The target was a DNA-binding NtrC family response regulator from Alphaproteobacteria.

Target sequence: MMIDGKRILVVEDEFIVAAMLCDTLEDNGAVPLGPVGRVAEGLTVIAQGGIDAAVLDWNLAGEPGTPLAEALAERGIPFVIATGYGSVEAPFADRPILGKPYISANLIEKLSALF

Starting minibinder sequence: SDLSFLSKRERHIVLTTRKFIRLMKFLNDLLAEAKKKAAESGSPEDIAFVKQVKKNIELEIIYFIAEIQ

The predicted pose of the binder on its target:
């Protein structure tokens, strides 16, 4: 698996979706980090380092995901954006997108493509 | 592992369904507890948590349906 052993930050404010993400990552040999549901928590985890990739929910309890995307990009950490509705604006419009609800196979496909 | 006699698709459905049943039991217990706490406290935070748990039950069902199709 392209993601085997990869440390993947999960940014998701809905706790059952976060749990499902972590289970899927573990089932495919990855190491989930977090999960975190708020921008401030995500920035703290990103600052600690050791992240190979991220799954970033574009809307975190009404907060835009932009500060987290900026922090990840600054450190060269690739990421997939999960969104239910709305657009992802430049400069992040070119990142892989997961439309909600997404299935496990599509999540793994998008993450695998980052490596 | 102990499902090796099943096709890949059948294994996926069985395992996904087992996870769904387990999570739904957890969420239903959590909802009952959250409702009790909100009724006792009346606080906006506890009431909001009841709504959050209900939303997450709905999300679990939505994602489950998408996954097994």
């Amino acid at each position: 698996m392209m993601i085997d052993g990869k440390r993947i930050l999960v940014v998701e404010d809905e706790f059952i979706v976060a749990a499902m993400l972590c289970d899927t990552l573990e089932d495919n040999g990855a190491v989930p980090l977090g999960p975190v549901g708020r921008v401030a928590e995500g920035l703290t985890v990103i600052a600690q380092g050791g992240i190979d990739a991220a799954v970033l929910d574009w809307n975190l309890a009404g907060e835009p995901g932009t500060p987290l995307a900026e922090a990840l990009a600054e450190r060269g950490i690739p990421f997939v954006i999960a969104t239910g509705y709305g657009s992802v604006e430049a400069p992040f419009a070119d990142r892989p997108i997961l439309g909600k609800p997404y299935i496990s196979a599509n999540l793994i496909e998008k993450l695998s493509a980052l490596f | 592992s102990d499902l090796s006699f099943l096709s890949k698709r059948e294994r996926h459905i069985v395992l996904t369904t087992r996870k769904f049943i387990r999570l739904m039991k957890f969420l239903n217990d959590l909802l009952a507890e959250a409702k009790k706490k909100a009724a006792e406290s009346g606080s906006p935070e506890d009431i909001a948590f009841v709504k959050q748990v209900k939303k997450n039950i709905e999300l679990e069902i939505i994602y489950f349906i998408a996954e097994i199709q």

All structures and changes in binding were predicted by computation, not measured.

## Design 1: L59F

Against the target, the L59F variant was predicted to perform far worse than the starting binder, which served as the reference. L59, on the binder's second helix, had packed against target residues E14 and V17. With phenylalanine there, no reliable binding pose emerged. The larger, rigid ring probably did not fit the space that leucine had occupied.

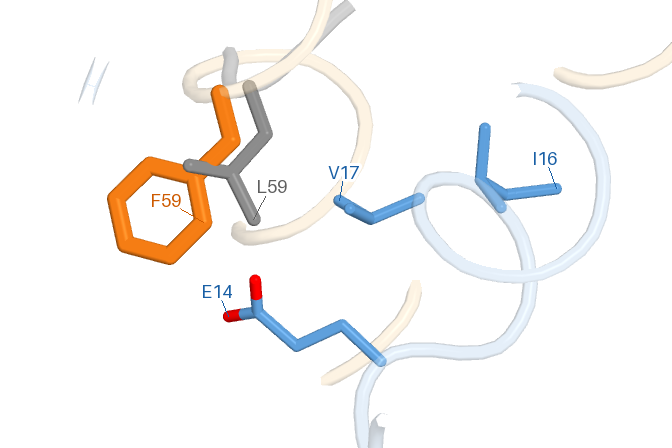
Binder mutation L59F, with the old side chain in gray, the new one in orange, and target residues E14, I16 and V17 in blue. These views use one predicted model apiece and draw its polar contacts as dashes; a bond that most other predictions lack is treated as absent in the text.

## Design 2: N56Q

Next to the reference, the N56Q variant was expected to bind the target far worse. From the second helix, binder N56 had hydrogen-bonded to target E14 and to the backbone of F15 and I16, while also packing against the latter two. The variant could not be placed with confidence. Glutamine carries the same amide one methylene farther out, so these bonds seemed to require a precise reach.

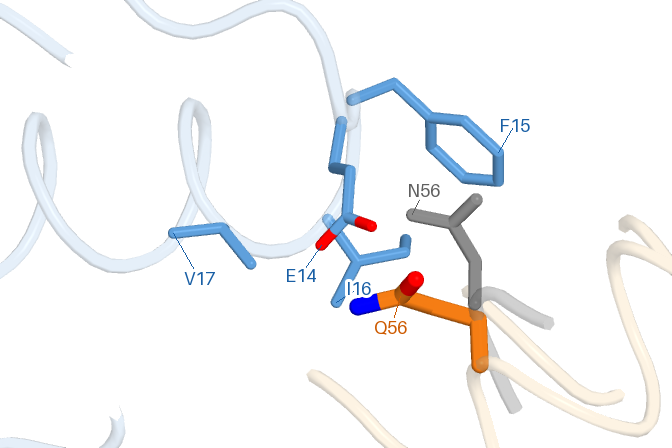
N56Q beside target residues E14, F15, I16 and V17.

## Design 3: A66K

According to the structural model, A66K greatly decreased binding to the target. Binder A66, near the end of the second helix, had only grazed target I103, yet the lysine variant gave no trustworthy complex. A long, charged side chain may have been hard to accommodate so close to a nonpolar part of the target.

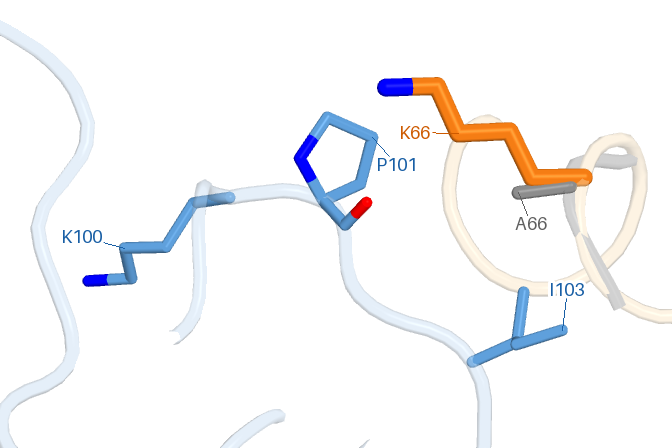
The A66K variant laid onto the reference pose, with target residues K100, P101 and I103.

## Design 4: K35E

Under K35E, predicted affinity for the target went down sharply. K35, on the binder's first helix, had made no persistent contact with the target, but reversing its charge left the binding mode uncertain. The contacts did not explain this result.

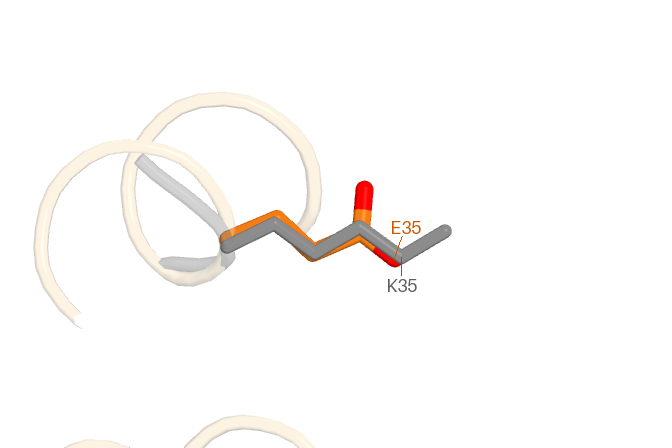
The K35E variant laid onto the reference pose, with no target residue near enough to be drawn.

## Design 5: L27W

Against the target, the L27W variant performed far worse than the reference in the predictions. Binder L27 had reached from the first helix to rest against target F15 and I16, whereas the tryptophan variant found no well-defined position on the target. Both side chains are hydrophobic, which pointed to the bulk and shape of the indole ring as the likely difficulty.

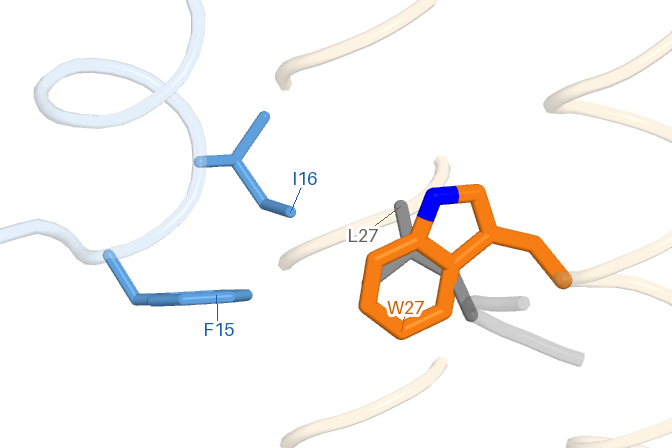
L27W beside target residues F15 and I16.

## Design 6: L23I

Next to the reference, the L23I variant was computed to bind the target far worse. Binder L23, on the first helix, had lain against target I16, and after the mutation no dependable complex was obtained. Isoleucine matches leucine in size but branches at the β-carbon, next to the backbone. That branch may have disturbed the helix or its fit against the target.

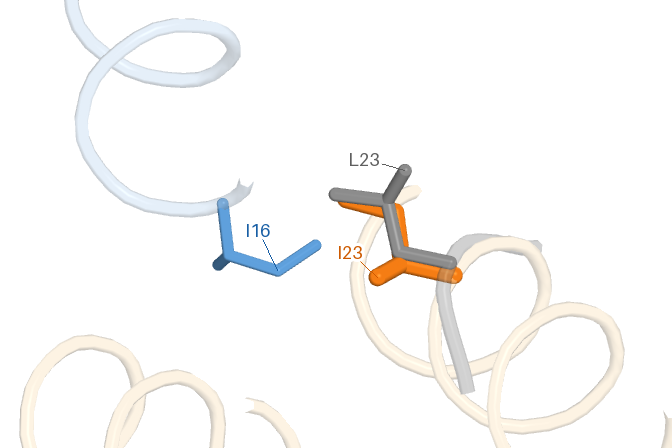
L23I beside target residue I16.

## Design 7: L23N

According to the structural model, L23N greatly increased binding to the target. Asparagine packed against target I16 as leucine had, and the neighboring binder residue R22 gained a salt bridge to target D23. Like leucine, and unlike isoleucine, asparagine has no branch at the β-carbon, but it is smaller and polar. It may have let the first helix settle where R22 could reach its acidic partner. The L23N variant became the reference.

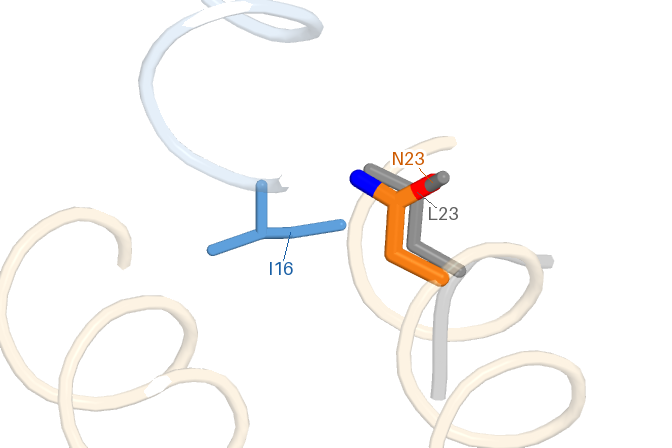
L23N beside target residue I16.

## Design 8: L59K

Under L59K, computed affinity for the target fell steeply. Where binder L59 had nestled against target E14 and V17, lysine yielded no credible bound arrangement. In principle it could have paired with the acidic E14, but it also brought a charge next to the nonpolar V17. Together with L59F, this suggested that the site needed a side chain both hydrophobic and moderate in size.

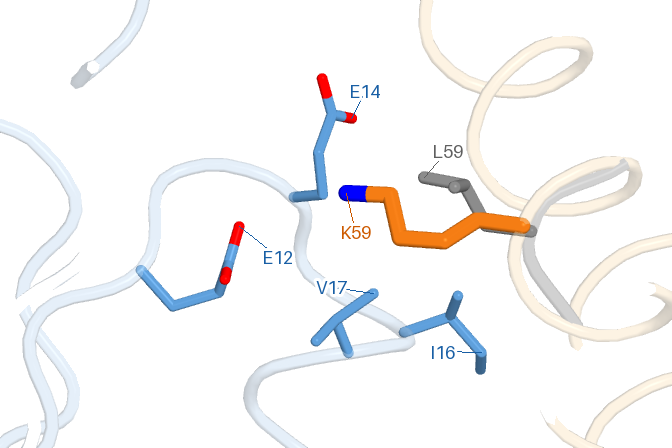
The L59K variant laid onto the reference pose, with target residues E12, E14, I16 and V17.

## Design 9: E60N

Against the target, the E60N variant was predicted to perform better than the reference. On the binder's second helix, E60 had packed against target I16, and N60 leaned on target M20 instead. Both target residues are hydrophobic, and burying a carboxylate beside them carries a cost in lost hydration. Removing the charge was therefore a plausible source of the gain. This design, carrying L23N and E60N, became the reference.

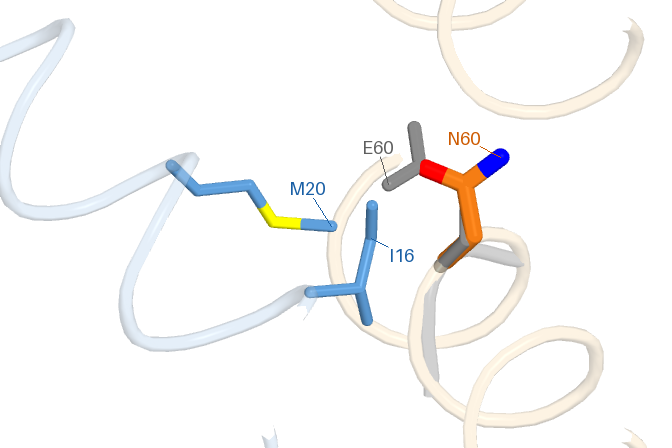
E60N beside target residues I16 and M20.

## Design 10: Q52H

Next to the reference, the Q52H variant was expected to bind the target about equally well. Binder Q52, on the second helix, had rested against target F15. Histidine preserved that contact and added a hydrogen bond to target E14. The new bond may merely have replaced bonds to water, giving little net benefit, and the mutation was not kept.

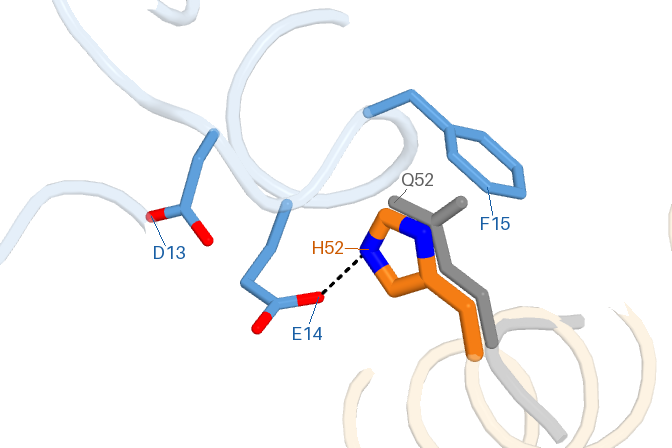
Q52H beside target residues D13, E14 and F15.

## Design 11: V53W

According to the structural model, V53W decreased binding to the target. Binder V53, on the second helix, had scarcely reached target F15, whereas tryptophan packed against it. Binder F26 also gained contact with F15, and binder N60 with target I16. However, binder L27, L30 and Q52 all lost their packing on F15. The large ring appeared to have displaced a better-fitting set of contacts, and valine was retained.

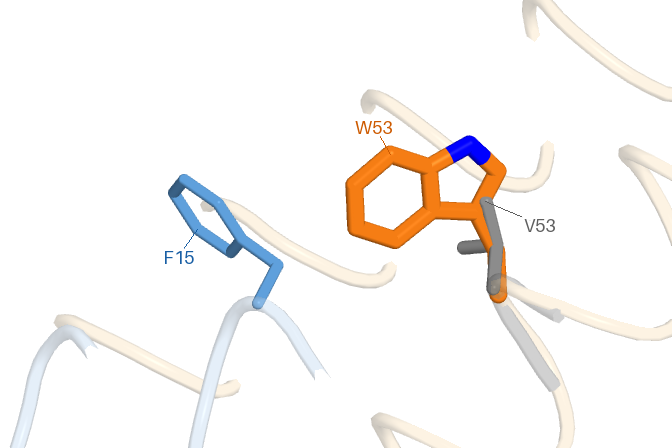
V53W beside target residue F15.

## Design 12: L30M

Under L30M, modelled affinity for the target held roughly steady. Binder L30, on the first helix, had packed against target F15, and methionine did the same. The two side chains are similar in volume and both nonpolar, so either seemed an adequate partner for the aromatic ring. The reference was unchanged.

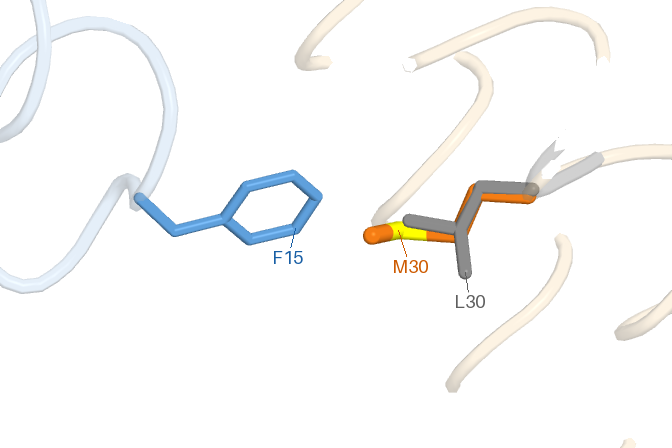
L30M beside target residue F15.

## Design 13: N56F

Against the target, the N56F variant was computed to perform far worse than the reference. Phenylalanine still packed against target F15 and I16, but the hydrogen bonds to their backbone and to target E14 disappeared. Although binder L59 gained a contact with I16, binder L27, L30 and Q52 lost theirs with F15. Taken with N56Q, the result implied that this position needed a hydrogen-bonding group on a short side chain, for which hydrophobic bulk was no substitute.

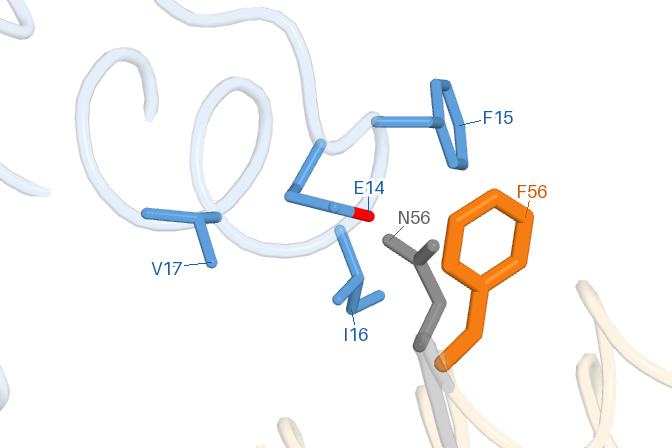
N56F beside target residues E14, F15, I16 and V17.

## Design 14: N60L

Next to the reference, the N60L variant was predicted to bind the target about as well. Binder N60 had touched target M20, and leucine reached both M20 and I16. Since an amide and a hydrocarbon served similarly, the earlier gain over glutamate probably owed more to the loss of charge than to any special property of asparagine. N60 stayed in the reference.

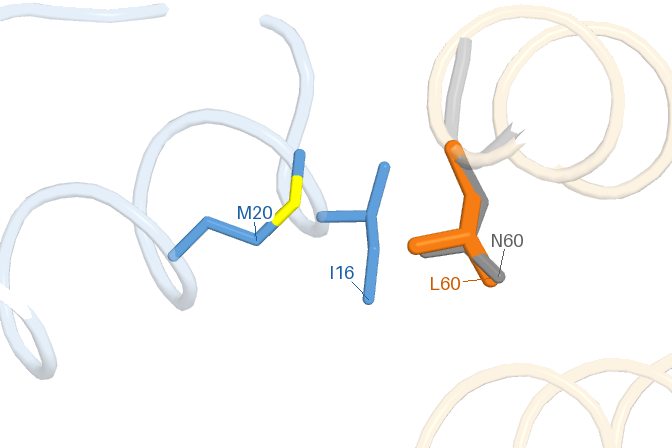
N60L beside target residues I16 and M20.

## Design 15: Q52K

According to the structural model, Q52K left binding to the target essentially unaffected. Lysine maintained glutamine's packing against target F15, and added a salt bridge to target E14 and a hydrogen bond to the backbone of target D13. As with histidine, extra polar contacts brought no clear advantage, perhaps because shedding water and fixing a side chain in place offset them. The mutation was not carried forward.

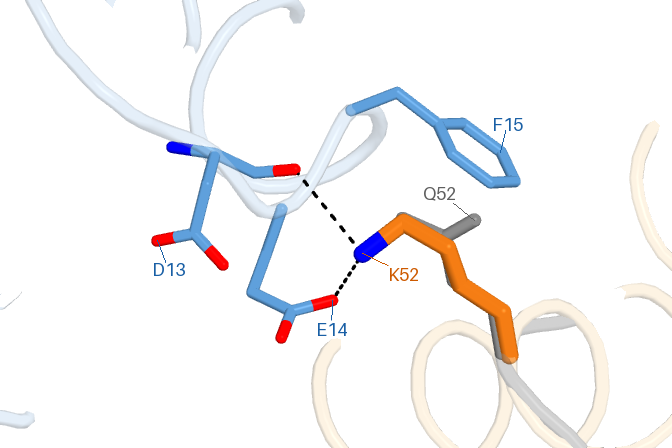
Q52K beside target residues D13, E14 and F15.

## Design 16: I62V

Under I62V, expected affinity for the target stayed about level. Binder I62, on the second helix, had sat against P101 in a target loop, and valine preserved the contact despite having one carbon fewer. That carbon apparently contributed little, and the reference kept its isoleucine.

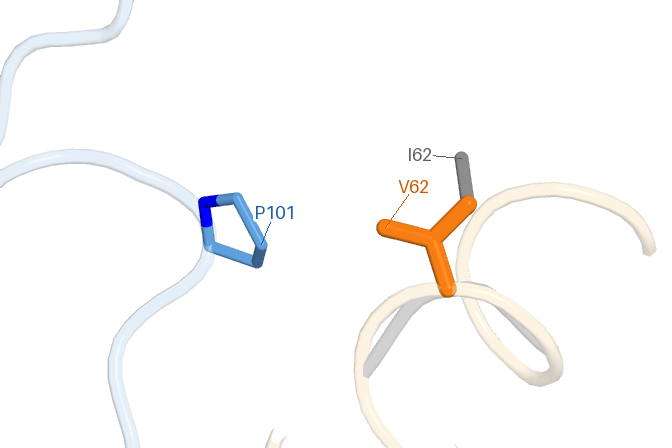
I62V beside target residue P101.

## What the predictions favored

The best design overall carried L23N and E60N, and was predicted to bind far better than the starting binder, with a confidently modelled interface.

Final sequence: SDLSFLSKRERHIVLTTRKFIRNMKFLNDLLAEAKKKAAESGSPEDIAFVKQVKKNIELNIIYFIAEIQ

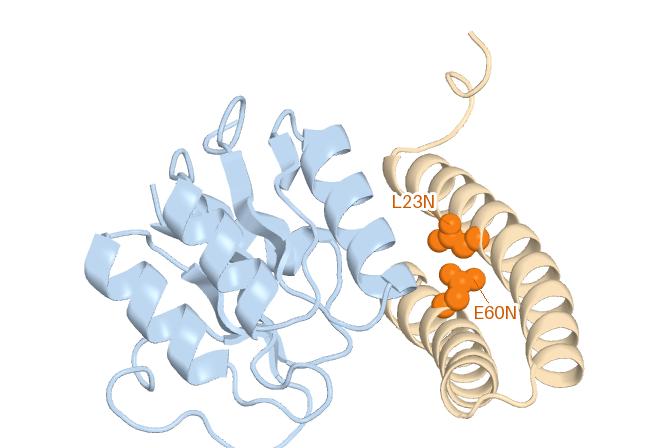
The whole final complex, with the target in pale blue, the binder in pale orange, and the side chains changed by L23N and E60N as orange spheres.

The predictions favored a binder fitted closely around target E14, F15, I16 and V17. Binder position 56 called for asparagine, whose short amide bonded to E14 and the target backbone, while positions 27 and 59 preferred leucine to the replacements tried. Position 23 did best with asparagine, which came with a salt bridge from binder R22 to target D23. Position 60, near target I16 and M20, favored an uncharged side chain, either asparagine or leucine.

Several other contacts completed the modelled interface but were not tested by mutation. Binder Y63 packed against target V17, M20, P101 and Y102, and binder E67 lay against target I103 and S104, hydrogen-bonding to the latter. Binder K19 and K55 formed salt bridges with target D27 and E14, respectively.

Some binder positions were tolerant, accepting leucine or methionine at 30, glutamine, histidine or lysine at 52, and isoleucine or valine at 62. The predictions argued against aromatic bulk at 27, 53, 56 and 59, a longer amide at 56, isoleucine at 23, lysine at 59 or 66, and glutamate at 35 or 60. Additional contacts alone did not ensure better predicted binding, which appeared to depend more on matching each side chain's size, shape and charge to its site.